The target is a DUF302 domain-containing protein from Bacillales, and the sequence used may be just one domain of it. The site is mostly a long stretch of loop, together with the adjoining bit of helix and the N-terminus.

Target sequence: MPVTAQAVFDRALTLMDEVLETGVIATETPAYYKTKAIQTLNILQLELLPITAVFIPINDLTEPLQVNDRQAYLVLPYGLAAHLLINDDLTISSFFNARYDELKKKYSSVSTPEPIVDVYSVLGVEG

Starting nanobody (VHH): EVQLVESGGGLVKPGGSLRLSCAASGFTLSSYLMAWFRQAPGKEREFVSKIGPSGSTGYADSVKGRFTISRDNAKNSLYLQMNSLRAEDTAVYYCARIAFERGGAETIWGQGTLVTVSS

The predicted pose of the binder on its target:
Amino acid sequence: MPVTAQAVFDRALTLMDEVLETGVIATETPAYYKTKAIQTLNILQLELLPITAVFIPINDLTEPLQVNDRQAYLVLPYGLAAHLLINDDLTISSFFNARYDELKKKYSSVSTPEPIVDVYSVLGVEG
Amino acid sequence: EVQLVESGGGLVKPGGSLRLSCAASGFTLSSYLMAWFRQAPGKEREFVSKIGPSGSTGYADSVKGRFTISRDNAKNSLYLQMNSLRAEDTAVYYCARIAFERGGAETIWGQGTLVTVSS
Repeated sequence: MPVTAQAVFDRALTLMDEVLETGVIATETPAYYKTKAIQTLNILQLELLPITAVFIPINDLTEPLQVNDRQAYLVLPYGLAAHLLINDDLTISSFFNARYDELKKKYSSVSTPEPIVDVYSVLGVEG
Repeated sequence: EVQLVESGGGLVKPGGSLRLSCAASGFTLSSYLMAWFRQAPGKEREFVSKIGPSGSTGYADSVKGRFTISRDNAKNSLYLQMNSLRAEDTAVYYCARIAFERGGAETIWGQGTLVTVSS
């Protein structure tokens, strides 16, 4: 089952609540962050996908992500949290960005035969 | 056998319109994410527009307001209405079916139809 953008968004908001003193982001302001999240996830996916990838931007949080499950669950929430906070709390944003950079390097060299960007998807024109 | 067959490409002057069609066979078109991509000479294939099973649509910024994706479930066909065409819209246009699987997306492509926008 592919990971949806909603799952990553929910995890990012939870991370933000755990680090910030108020703890109310997920309950009071998720709509404020939603549009930024959709735009940010498109950018972050492009950053993580190989350059040979056929990229399909998402329009809403119900859509599946093209990155693999480890990138979606382990890496994207930190990059998303960093971007969502850049204008609201730069210190916490920087904390999340440092974690994102560390995790991105750990998982960015994954040469799995099954990434969403699998070259074999192009062969469908053969029919 | 799953197939996608595009049609409707041709030569058109700047400012003109074309309607591309994609006939699907071997599967129910409305059950999948369907998309249009295009590839200009010397460039990578790029996203143009999509329509999901619910009917929700999305567009690349470069075509918003000019292109409209739609489908006809009774004819099992996908369409792209292209208005206000520009020279940079010149490309081979491909219909695609996207299925999301664990660890990746599977894409089935049509053969493509050439659109040339030229004076």

All structures and outcomes here were computed by comparing predicted complexes, and none was measured. Numbering runs sequentially along each chain, not by an antibody scheme. Every swap was made in the binder and judged against the parent, meaning the best design up to that point. The first parent, the starting nanobody, had no reliable pose on the target.

## Trial 1: G52, R102 and G103

The swaps G52→L/R102→S/G103→E made the predicted hold on the target much tighter. The binder now had a defined pose, with L52 in CDR2 against target E63 and P64. In CDR3, E103 rested on target P2, while S102 brushed target P2 and Q66 through D69. Leucine plausibly supplied packing surface that glycine lacked, but the three swaps came together and none can be credited alone. This variant became the parent.

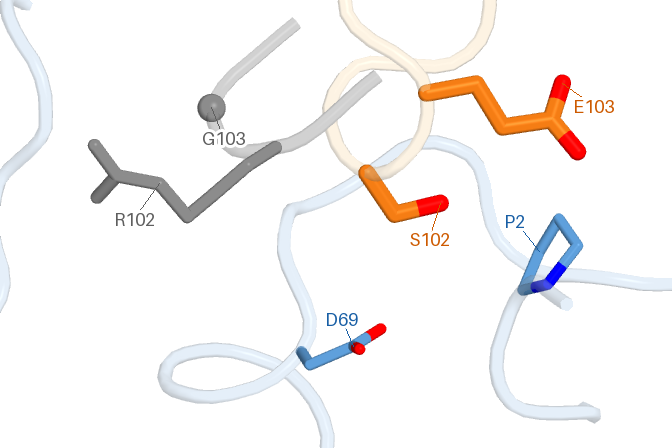
R102→S/G103→E near target P2 and D69, with old side chains in gray, new ones in orange and target residues in blue. Throughout, dashed lines are the polar contacts of just the one model drawn; the text goes by what most predictions agree on, which may be fewer bonds.

## Trial 2: K50, F100 and E101

For this binder, K50→Y/F100→Q/E101→Y was predicted to hinder binding severely. In the parent, K50 in CDR2 lay against target I56, hydrogen-bonded to target N59 and the P57 backbone, and formed a salt bridge with target E63. In CDR3, F100 nestled among target P2, P64, L65 and Q66. E101 met target P50 and Q66 through N68, with a backbone hydrogen bond to Q66. Tyrosine cannot make lysine's salt bridge and glutamine has no ring, so either loss may have contributed. No reliable pose remained, and the parent stayed.

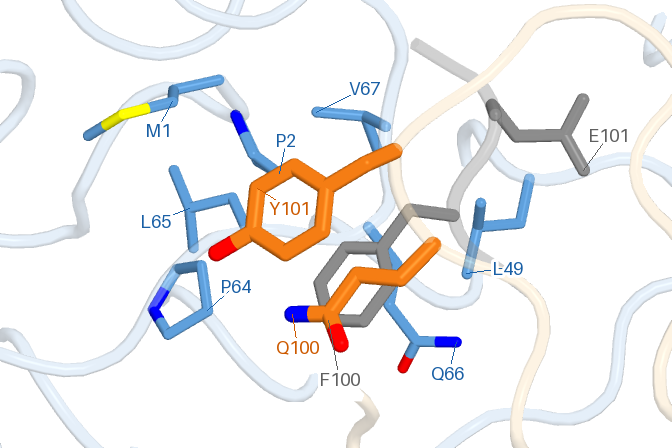
F100→Q/E101→Y with target M1, P2, L49 and P64 through V67.

## Trial 3: I98, F100 and E101

Bearing I98→Q/F100→W/E101→M, the binder was expected to bind far less strongly. I98 in CDR3 had made a hydrophobic contact with target I56, which polar glutamine would probably serve poorly. Tryptophan kept position 100 aromatic but added bulk. The variant could not be placed with confidence, so these remain inferences, and it was dropped.

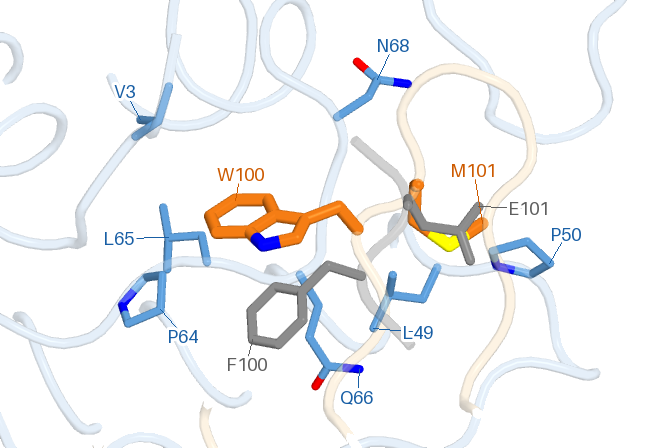
F100→W/E101→M among target V3, L49, P50, P64 through Q66 and N68.

## Trial 4: S102

The single swap S102→A loosened the modelled hold. Alanine still grazed target Q66 through D69, losing only serine's faint touch on target P2. The hydroxyl may have suited these fairly polar surroundings, but such light contacts do not really explain the result. Serine stayed.

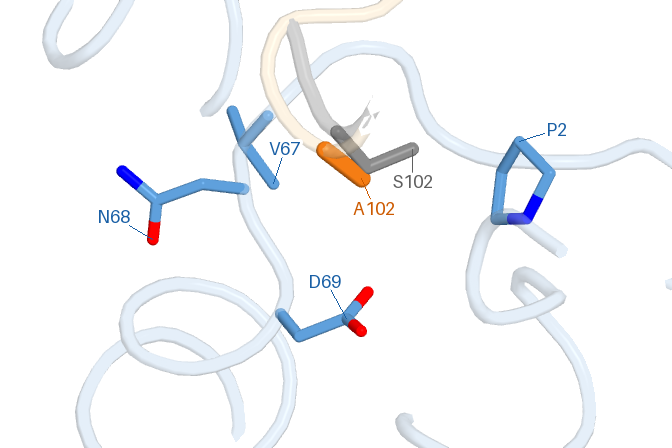
S102→A beside target P2, V67, N68 and D69.

## Trial 5: K50, I98 and T107

K50→N/I98→L/T107→G greatly hindered predicted binding, and the parent was kept. Asparagine is shorter than lysine and uncharged, so it could not preserve the salt bridge to target E63. Leucine reshaped the side chain facing target I56, and glycine removed the CDR3 side chain that had leaned on target V54. With no dependable pose, the individual costs were unclear.

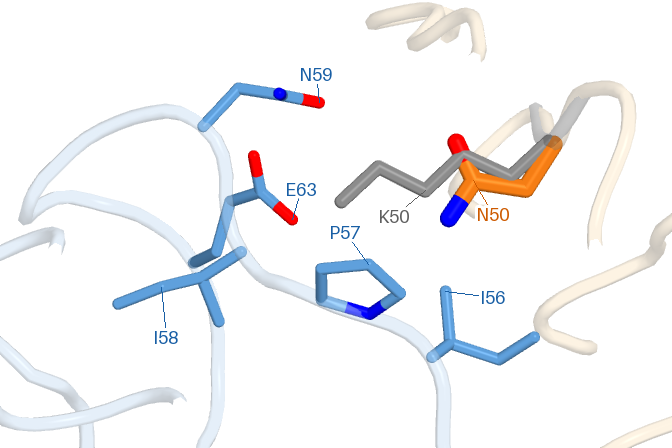
K50→N with target I56 through N59 and E63.

## Trial 6: A99, F100 and E101

With A99→N/F100→Q/E101→S, the binder was computed to bind much more weakly. The pose shifted, and neither N99 nor S101 kept a steady contact, whereas both original residues had made backbone hydrogen bonds to target Q66. Q100 still reached target P2 and P64, but not L65 or Q66. This part of CDR3 seemed to have peeled away, and the swaps were discarded.

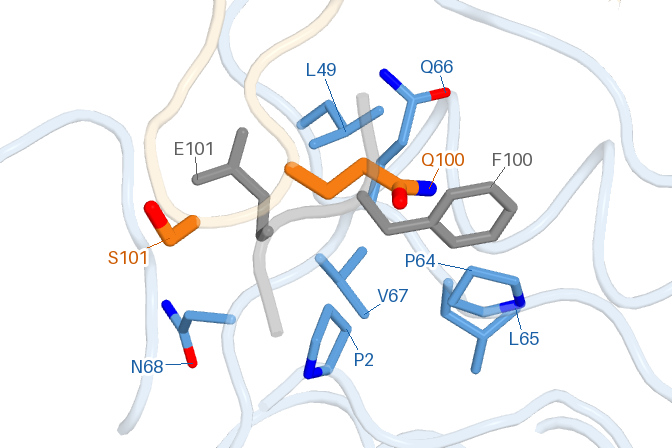
F100→Q/E101→S near target P2, L49 and P64 through N68.

## Trial 7: I98, F100 and E101

The swaps I98→F/F100→Q/E101→G left the predicted hold far looser, with no trustworthy pose. A ring at position 98 may have crowded target I56, while the ring at 100 was lost and glycine probably made CDR3 floppier. The parent was unchanged.

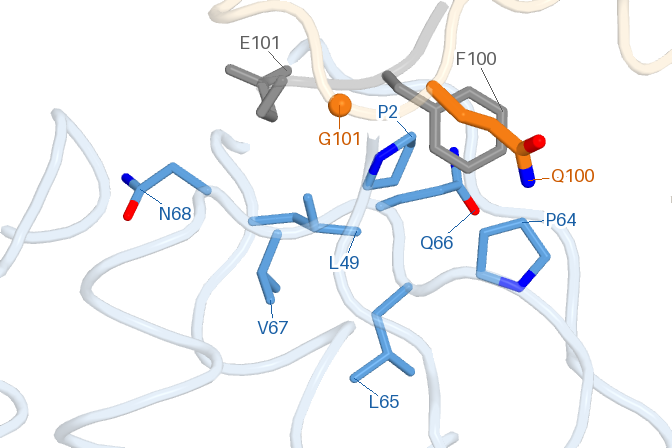
F100→Q/E101→G with target P2, L49 and P64 through N68.

## Trial 8: F100

On its own, F100→T was predicted to hinder binding badly. Changing this one side chain was enough to lose the defined pose. Small, polar threonine presumably could not span target P2, P64, L65 and Q66 as the phenyl ring had, and aromatic faces generally sit well against prolines. F100 was retained.

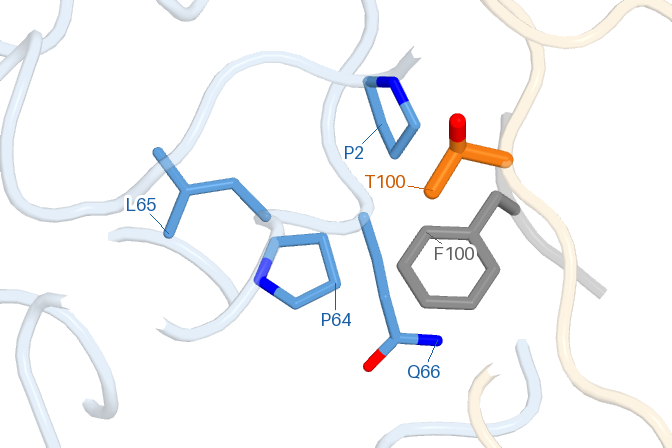
F100→T beside target P2, P64, L65 and Q66.

## Trial 9: E101

Carrying E101→T, the binder was expected to bind more strongly. Threonine gave up glutamate's contacts, including the backbone bond to target Q66, and only skimmed target D69. Further along CDR3, however, S102 gained a backbone-to-backbone hydrogen bond with target D69, and A105 both settled against target Q66 and paired with its backbone.

Some packing was lost, between L33 and target I56, L52 and target P64, and T107 and target V54. The benefit therefore seems to have come from the rearranged backbone pairing more than from anything threonine touched. This variant became the parent.

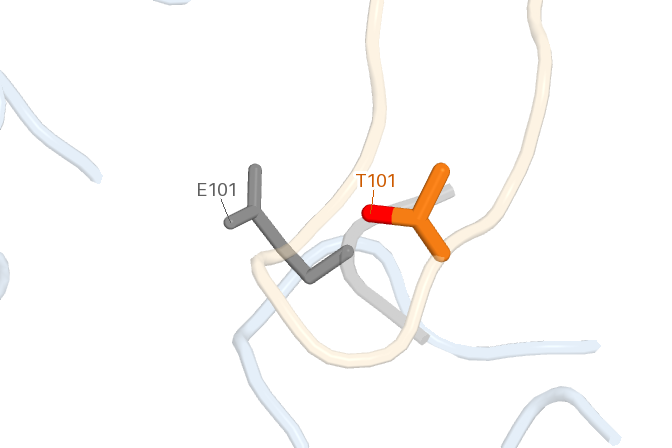
E101→T, with no target residue close enough to be drawn.

## Trial 10: F100

F100→P made the modelled hold much looser than the new parent's. Proline kept contact with target P2 and P64 but lost L65 and Q66. It has less reach than phenylalanine and constrains the backbone, either of which could have mattered. The swap was not kept.

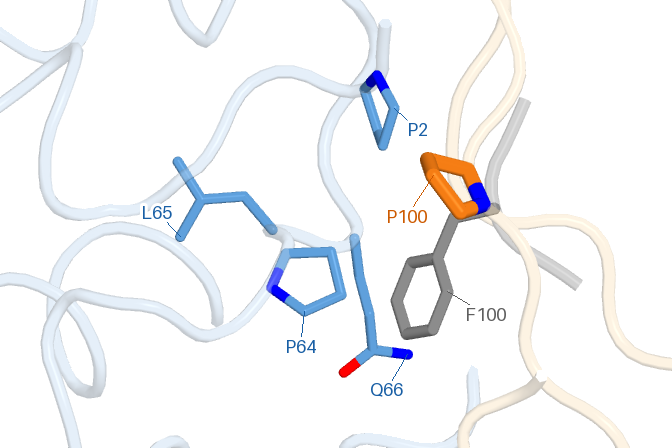
F100→P near target P2, P64, L65 and Q66.

## Trial 11: F100, S102 and G104

F100→I/S102→T/G104→A was a large setback for predicted binding. In a shifted pose, I100 held only target P2. T102 lost the backbone bond to target D69, and A104 lost glycine's light touch on target Q66 through N68. A105 also came away from target Q66. T107 regained target V54, apparently too little to compensate, and the parent stood.

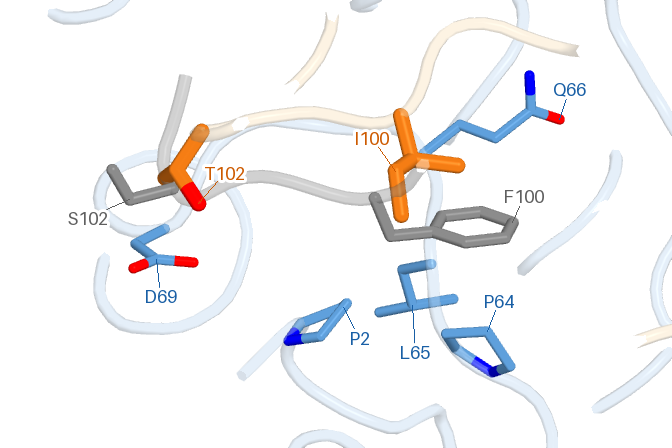
F100→I/S102→T with target P2, P64 through Q66 and D69.

## Trial 12: G104

Bearing G104→K, the binder was predicted to bind less strongly. Glycine had grazed target Q66 through N68, whereas lysine grazed only Q66, and the binder's neighbouring A105 lost its backbone bond to that residue. Glycine may allow a loop shape that this pairing needs, and it stayed.

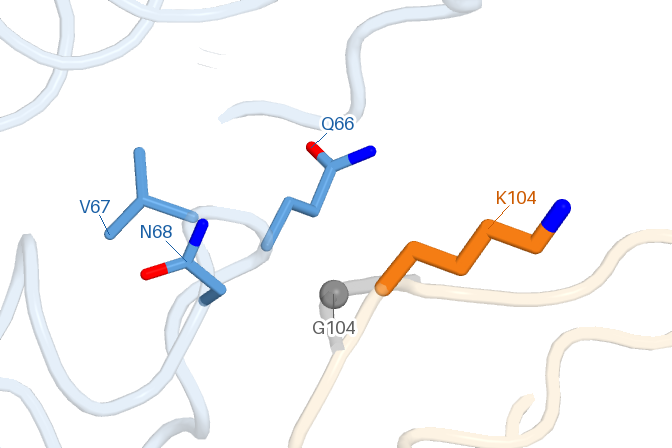
G104→K beside target Q66, V67 and N68.

## Trial 13: L33, F100 and S102

The swaps L33→G/F100→L/S102→N greatly loosened the computed hold. G33 in CDR1 lost leucine's faint contact with target I56, and L100 kept target P2, P64 and Q66 but missed L65. Elsewhere, K50 lost its hydrogen bond to target N59. N102 preserved the pairing with target D69 and even added a hydrogen bond to the backbone of target M1, but the losses seemingly outweighed it. The parent remained.

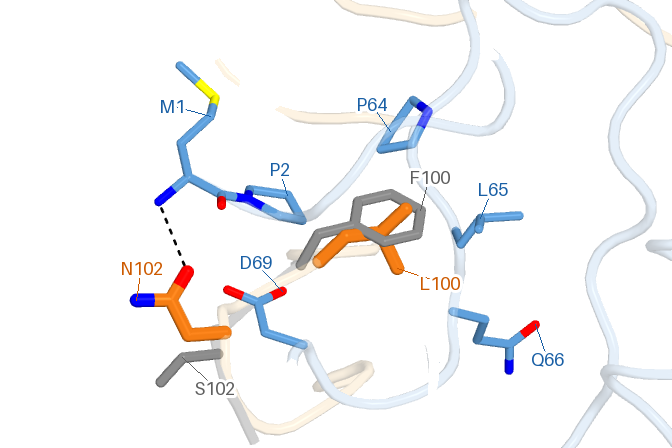
F100→L/S102→N among target M1, P2, P64 through Q66 and D69.

## Trial 14: G58, G104 and A105

G58→L/G104→S/A105→N was predicted to hinder binding heavily, and no convincing pose emerged. G58 in CDR2 had sat just within reach of target N59, where leucine may not have fitted. The other swaps could have disturbed the backbone pairing of A105 with target Q66. None was tested alone or carried forward.

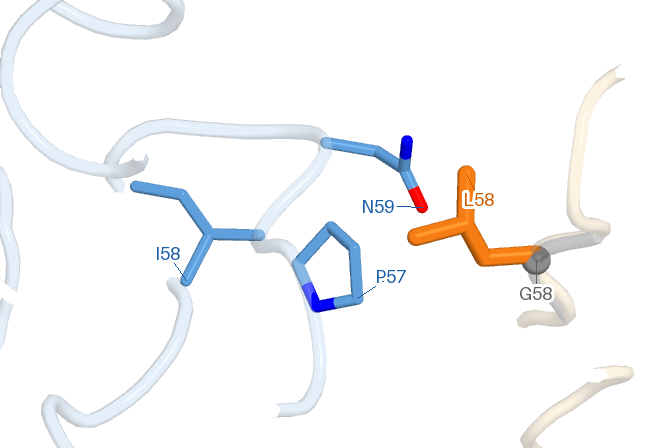
G58→L near target P57, I58 and N59.

## Trial 15: L33

With L33→W, the binder was expected to bind more weakly. Tryptophan traded leucine's marginal contact with target I56 for fuller packing against target E63 and P64, so the contacts alone do not explain the drop. Leucine was kept.

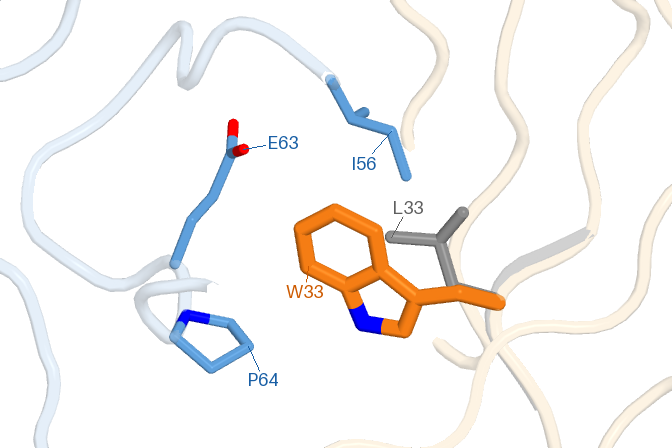
L33→W with target I56, E63 and P64.

## The resulting design

The best design overall was the trial 9 variant, carrying G52→L/E101→T/R102→S/G103→E. It ranked far above the start and had a confidently predicted interface.

Final sequence: EVQLVESGGGLVKPGGSLRLSCAASGFTLSSYLMAWFRQAPGKEREFVSKILPSGSTGYADSVKGRFTISRDNAKNSLYLQMNSLRAEDTAVYYCARIAFTSEGAETIWGQGTLVTVSS

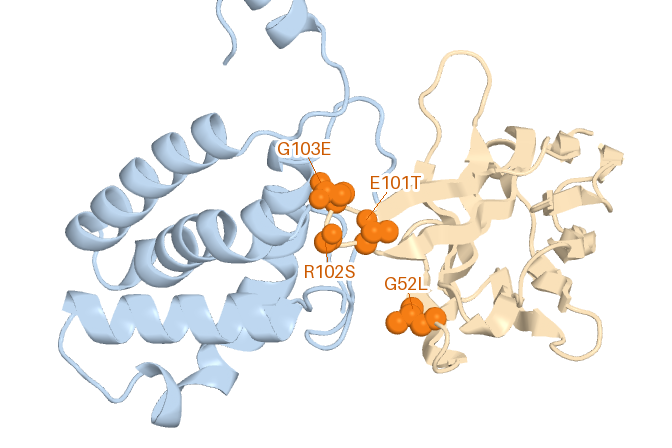
The whole final complex, with the target in pale blue, the binder in pale orange and side chains that differ from the start as orange spheres.

The predictions favor a binder that covers target V54, I56 and P57 with hydrophobic side chains, here framework F37, F47 and W109 along with I98. In CDR2, they favor a long, positive K50 that reaches target N59 and E63, with L52 also against E63. Support for these positions comes from modelled contacts and, for some, grouped swaps.

The single swaps make a firmer case in CDR3. They favor phenylalanine at 100, spanning target P2 and P64 through Q66, along with threonine over glutamate at 101, serine over alanine at 102 and glycine over lysine at 104. That loop paired the backbones of S102 and A105 with target D69 and Q66, respectively. On these predictions, avoid replacing F100, putting tryptophan at 33, or making swaps that pull the CDR3 backbone away from the target.